# Substitutions in a minibinder against a DUF4440 protein

The target is a DUF4440 domain-containing protein from Verrucomicrobiales.

Target sequence: MRHKTRSAKLKARHVIQGLLCAFTLIIASCTQAAHQEQAGVEAFLNRYFSTWSAKDMDGYGSCFHPTARVTFVESGGSASSQGLTDFLHGQKIGHERSPEPMTEVPTGMKISGDGRVAQAEVRWKLTKGRSTVTGTDFFTLIKTSEGWKIGALIFYND

Starting binder sequence: MSLEDAERLVDRILDQYEEAIAAAGGDPARREEIFNRFKDLLIRLGREAAEEGGEDNEPIRLFSKALAYLFFAKQHGLVFLDDPAEAAQ

All structures and binding outcomes described here are computed predictions, and none has been measured.

## Leu14 to Phe, Lys74 to Phe, Leu78 to Ile

In the starting binder, Leu14 rests against target Arg97, Lys74 forms a salt bridge with target Glu74, and loop residue Leu78 grazes target Lys128. Given these substitutions, the binder is predicted to bind worse. The mutant has no reliable pose, and the starting design remains the current lead. Losing the charge pair may contribute.

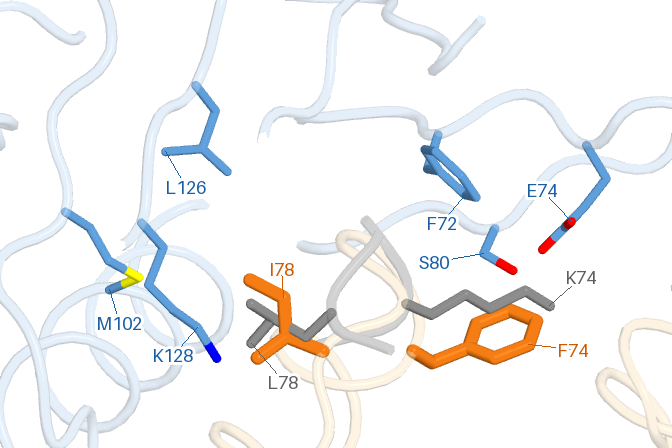
Lys74 to Phe and Leu78 to Ile near target Glu74 and Lys128, with old side chains gray, new ones orange and target residues blue. These views use one predicted model apiece and draw its polar contacts as dashes; the text goes by what most predictions agree on, which may be fewer bonds.

## Asp15 to Asn, Phe71 to Tyr, His76 to Thr

Binder Asp15, on helix 1, pairs with target Arg97. On helix 3, Phe71 contacts target Ser80 and Gln82, and His76 contacts target Trp52 and Leu126. If tested, this mutant is expected to come out far ahead, and it becomes the current lead.

Asn15 hydrogen-bonds to target Arg97, Tyr71 retains target Ser80, and Thr76 retains target Leu126. Binder Leu78 gains contact with target Val133. The smaller threonine may let the adjoining loop settle against the target's strands, but no substitution can be credited alone.

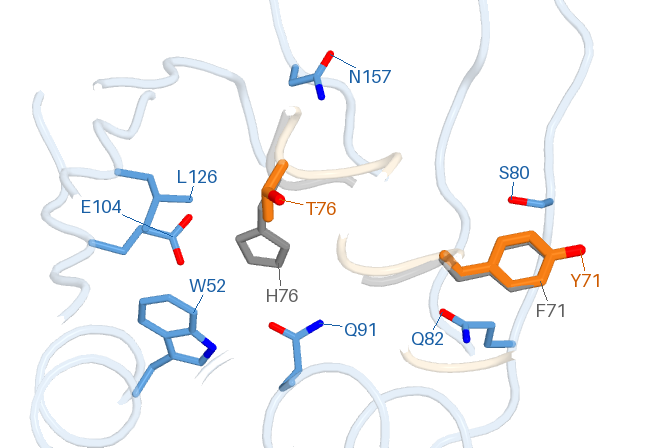
His76 to Thr and Phe71 to Tyr, with target Trp52, Ser80, Gln82 and Leu126.

## Ala66 to Asp, Tyr69 to Lys, Lys74 to Gly

On binder helix 3, Ala66 brushes target Ile93, Tyr69 covers target Ile93, Gly94 and Arg97, and Lys74 pairs with target Glu74. Here the substitutions sharply lower predicted binding. No dependable complex emerges, plausibly because charges replace nonpolar packing while glycine removes a salt bridge and loosens the helix.

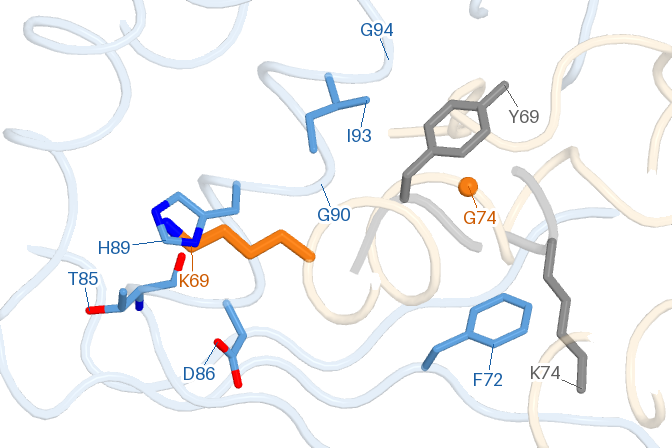
Tyr69 to Lys and Lys74 to Gly, overlaid on the earlier pose, with target Phe72, Ile93 and Gly94.

## Glu18 to Pro, Tyr71 to His, Gln89 to Leu

Binder Glu18 pairs with target Arg97, Tyr71 contacts target Ser80, and the terminal Gln89 skims target Arg130. With these substitutions, the binder is expected to bind less well. Pro18 and Leu89 make no stable contact, His71 shifts to target Gln82, and binder Asp11 also loses its salt bridge to target Arg97. Proline may distort helix 1 as well as removing a charge.

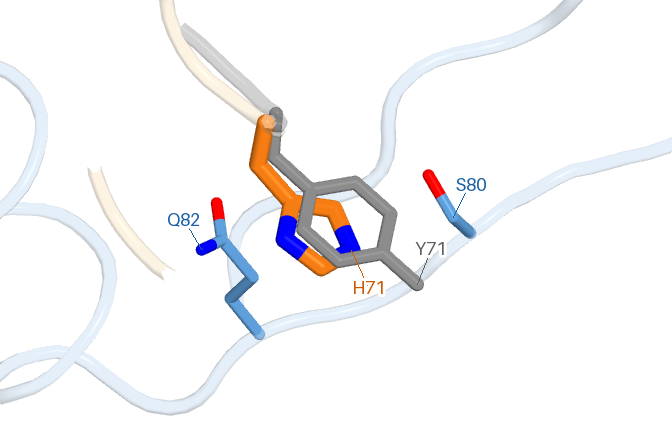
Tyr71 to His, with target Ser80 and Gln82.

## Leu14 to Ala, Tyr69 to Asp, Phe72 to Tyr

Binder Leu14 and Tyr69 lie against the target helix carrying Arg97, while binder Phe72 nestles among target Trp52, Gly90, Gln91, Gly94 and Met102. This mutant should fall far behind the current lead. It cannot be placed with confidence, perhaps because two packing side chains shrink and a hydroxyl enters a snug pocket.

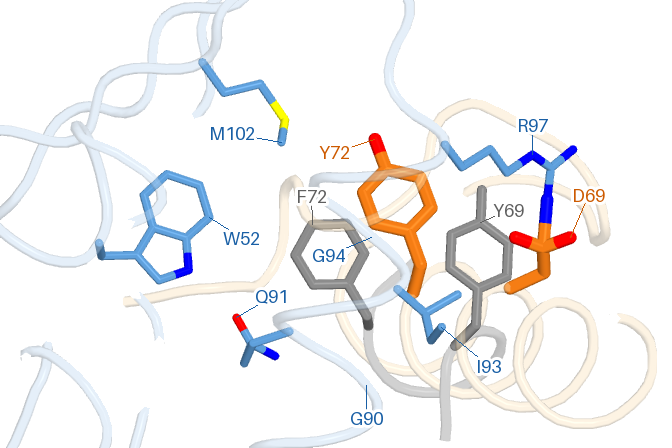
Phe72 to Tyr and Tyr69 to Asp, with target Trp52, Ile93, Gly94 and Met102.

## Asn15 to Asp, Glu18 to Asp, Leu78 to Lys

Binder Asn15 and Glu18 engage target Arg97, and Leu78 sits on target Leu126 and Val133. Here the substitutions lower modelled binding. Both new aspartates form salt bridges with target Arg97, but binder Asp11 loses its own. Lys78 finds no steady partner, although binder Val79 picks up target Leu126 and Lys128, and Tyr71 reaches target Gln82. A charged lysine probably suits this hydrophobic patch poorly.

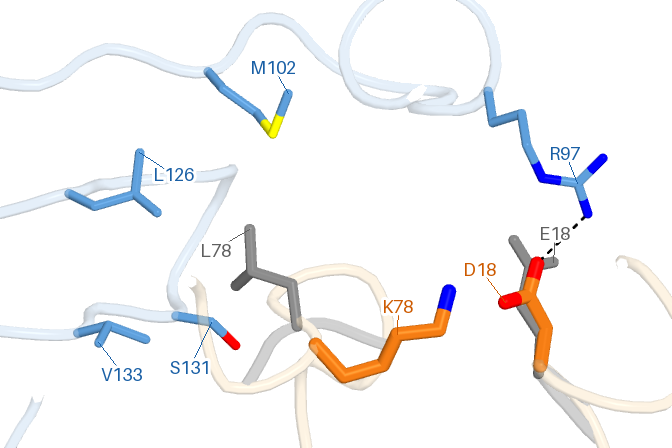
Leu78 to Lys and Glu18 to Asp, with target Arg97, Leu126 and Val133.

## Phe72 to Val

Binder Phe72 occupies the pocket between target Trp52, Met102 and the helix bearing Gly90 and Gly94. Given valine here, the binder is predicted to bind far worse. This substitution alone leaves no reliable pose. The target's glycines leave room for a flat ring, and a short, branched valine probably cannot fill that space.

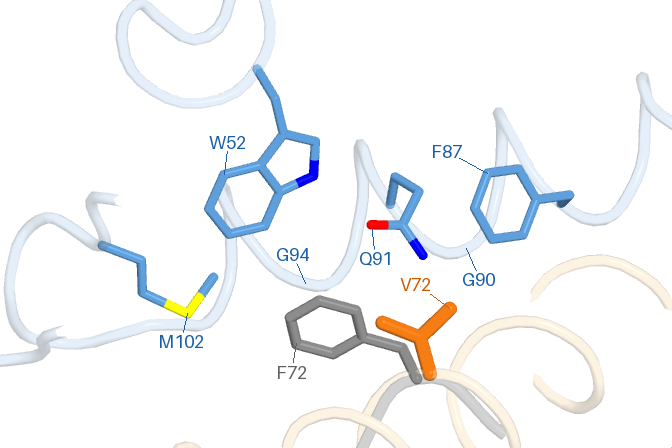
Phe72 to Val, with target Trp52, Gly90, Gly94 and Met102.

## Asp11 to Glu, Val79 to Thr, Leu81 to Val

Binder Asp11, on helix 1, pairs with target Arg97. In the binder's loop, Val79 grazes target Lys128 and Leu81 has no stable contact. If tested, this mutant should finish ahead, and it becomes the current lead.

Glu11 preserves the salt bridge, Thr79 gains a backbone hydrogen bond with target Lys128, and Val81 still lacks a partner. Binder Tyr71 adds target Gln82. Better anchoring of the loop is a plausible, though not isolated, cause.

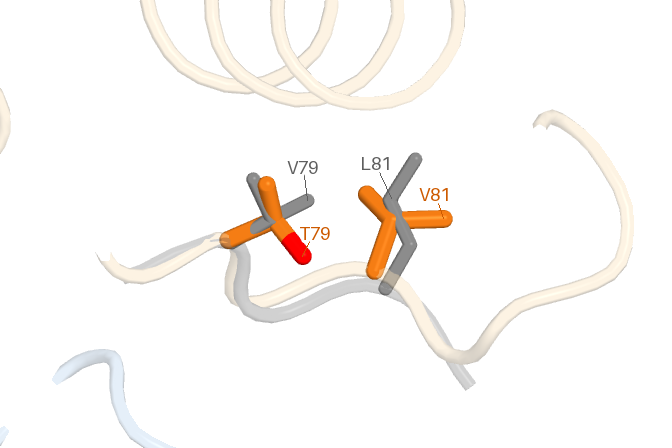
Val79 to Thr and Leu81 to Val, with no target residue near enough to draw.

## Tyr69 to Thr, Tyr71 to His, Phe80 to Leu

Binder Tyr69 covers target Ile93, Gly94 and Arg97, and Tyr71 spans target Ser80 and Gln82. Loop residue Phe80 touches target Gly94, Arg97, Ser98, Pro99, Met102 and Lys128. Here the substitutions greatly reduce predicted binding.

Thr69 keeps only target Ile93, His71 only target Gln82, and Leu80 only target Arg97. Binder Ala68 leaves target His89. Binder Phe72 and Lys74 gain contacts, but these apparently cannot replace the lost aromatic surface.

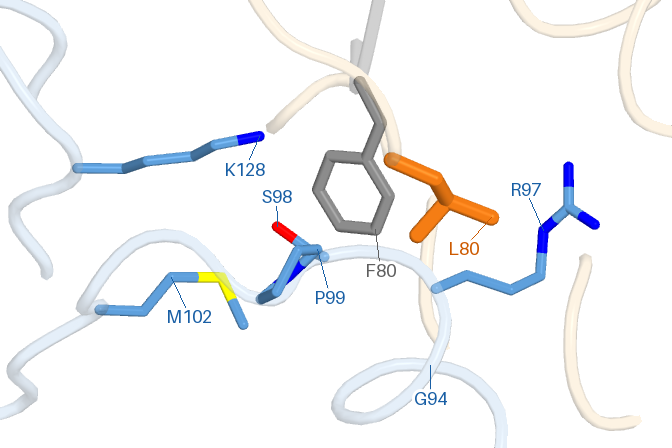
Phe80 to Leu, with target Arg97, Ser98, Pro99, Met102 and Lys128.

## Tyr71 to Arg, Thr79 to His, Phe80 to Lys

Binder Tyr71 lies on target Ser80 and Gln82, Thr79 bonds to target Lys128, and Phe80 rests against the target loop around Met102. With these substitutions, the binder is expected to bind much more weakly. Arg71 only skims target Gln82, His79 and Lys80 disengage, and binder Ala68 loses target His89, although binder Lys74 gains contacts. Beyond the lost packing, Lys80 may be repelled by target Arg97 and Lys128.

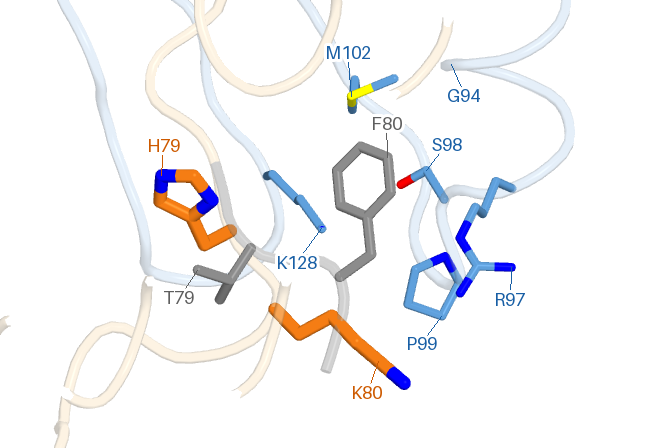
Phe80 to Lys and Thr79 to His, with target Arg97, Met102 and Lys128.

## Lys65 to Arg

Lys65, on binder helix 3, leans on target His89. The arginine mutant should come out far behind the current lead. Arg65 moves to target Ile93, binder Lys74 gains packing on target Phe72 and Glu74, and binder Thr79 loses its bond to target Lys128. The bulkier group may shift the binder, but the contacts do not readily explain so large an effect.

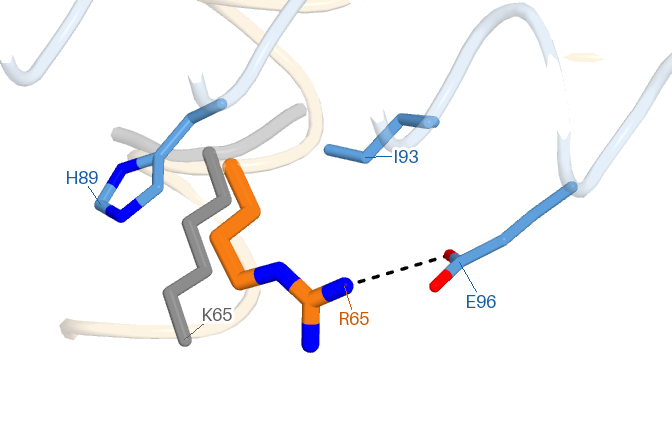
Lys65 to Arg, with target His89, Ile93 and Glu96.

## Lys65 to Leu

This substitution puts a branched, uncharged side chain where binder Lys65 meets target His89. Here leucine steeply lowers computed binding. No trustworthy pose remains. Together with the arginine result, this suggests that the site favors lysine's particular combination of slender shape and charge.

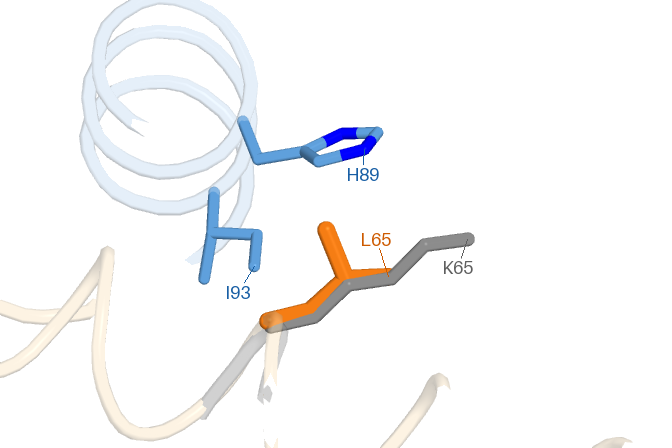
Lys65 to Leu, overlaid on the earlier pose, with target His89 and Ile93.

## Phe72 to Tyr, Lys74 to Ile, Leu78 to Ala

Binder Phe72 fills the pocket at target Trp52, Lys74 pairs with target Glu74, and Leu78 contacts target Leu126, Lys128 and Val133. Given these substitutions, the binder is predicted to bind far less well. Its placement becomes uncertain. Pocket crowding, the missing salt bridge and reduced loop packing could each contribute.

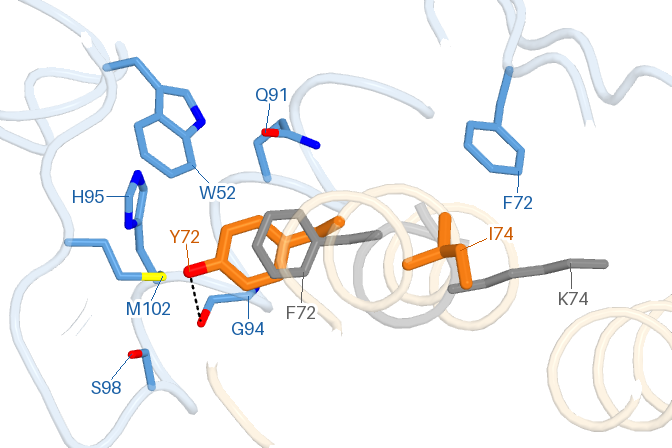
Phe72 to Tyr and Lys74 to Ile, with the target's Trp52, Phe72, Gly94 and Met102.

## Glu18 to Leu, Glu32 to Asp, Leu78 to Lys

Binder Glu18 pairs with target Arg97, Glu32 on helix 2 lies near the like-charged target Glu74, and Leu78 covers target Leu126, Lys128 and Val133. This mutant should trail the current lead by a wide margin. No convincing complex forms. Both mutants carrying Lys78 fare poorly, and removing the acid at position 18 may deepen this loss.

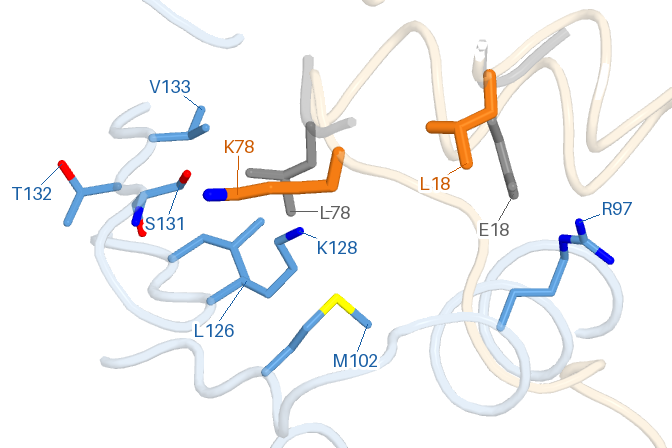
Leu78 to Lys and Glu18 to Leu, overlaid on the earlier pose, with target Arg97, Leu126 and Val133.

## Glu18 to Asp

Binder Glu18 forms a salt bridge with target Arg97, and aspartate offers the same charge on a shorter side chain. Here the substitution raises predicted binding and is carried forward.

Asp18 keeps the bridge, and binder Leu14 gains a backbone hydrogen bond with target Arg97. Binder Glu86 now touches target Glu100 despite their like charges. The shorter acid may draw the arginine closer to helix 1. This suggests that the earlier Asp18 mutant suffers from its other substitutions, although the backgrounds differ.

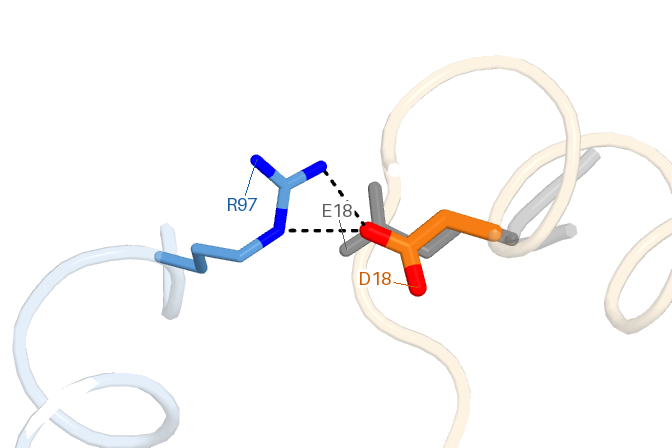
Glu18 to Asp, with target Arg97.

## The final design and what the target favors

The last mutant is the best overall and is predicted to bind far better than the starting design. It carries Asp11 to Glu, Asp15 to Asn, Glu18 to Asp, Phe71 to Tyr, His76 to Thr, Val79 to Thr and Leu81 to Val.

Final binder sequence: MSLEDAERLVERILNQYDEAIAAAGGDPARREEIFNRFKDLLIRLGREAAEEGGEDNEPIRLFSKALAYLYFAKQTGLTFVDDPAEAAQ

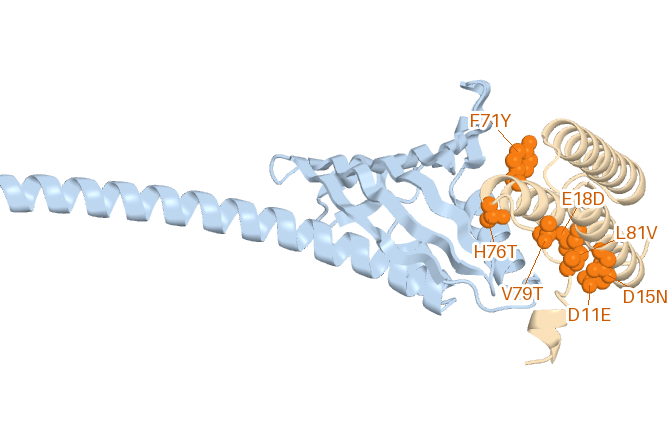
The final complex, with the target pale blue, the binder pale orange and side chains that differ from the start as orange spheres.

The predictions favor an aromatic core on the binder: Phe72 in the pocket at target Trp52, Tyr69 along the target helix, Tyr71 over target Ser80 and Gln82, and Phe80 beside target Met102. Binder Thr76 and a hydrophobic Leu78 cover the target strands around Leu126. Binder Gln75, never varied, touches target Phe72 and Phe155 and hydrogen-bonds with target Gln82 and Asn157.

Around this core, the models favor polar anchors. Binder Glu11, Asn15 and the short acid Asp18 surround target Arg97, Lys65 meets target His89, Lys74 pairs with target Glu74, and Thr79 bonds with target Lys128.

The clearest predicted liabilities, each seen alone, are valine at binder position 72 and arginine or leucine at 65. Combined mutants also argue against shrinking the other aromatics, adding a hydroxyl at 72, placing charges at 69, 78 or 80, and removing the charge at 18 or 74.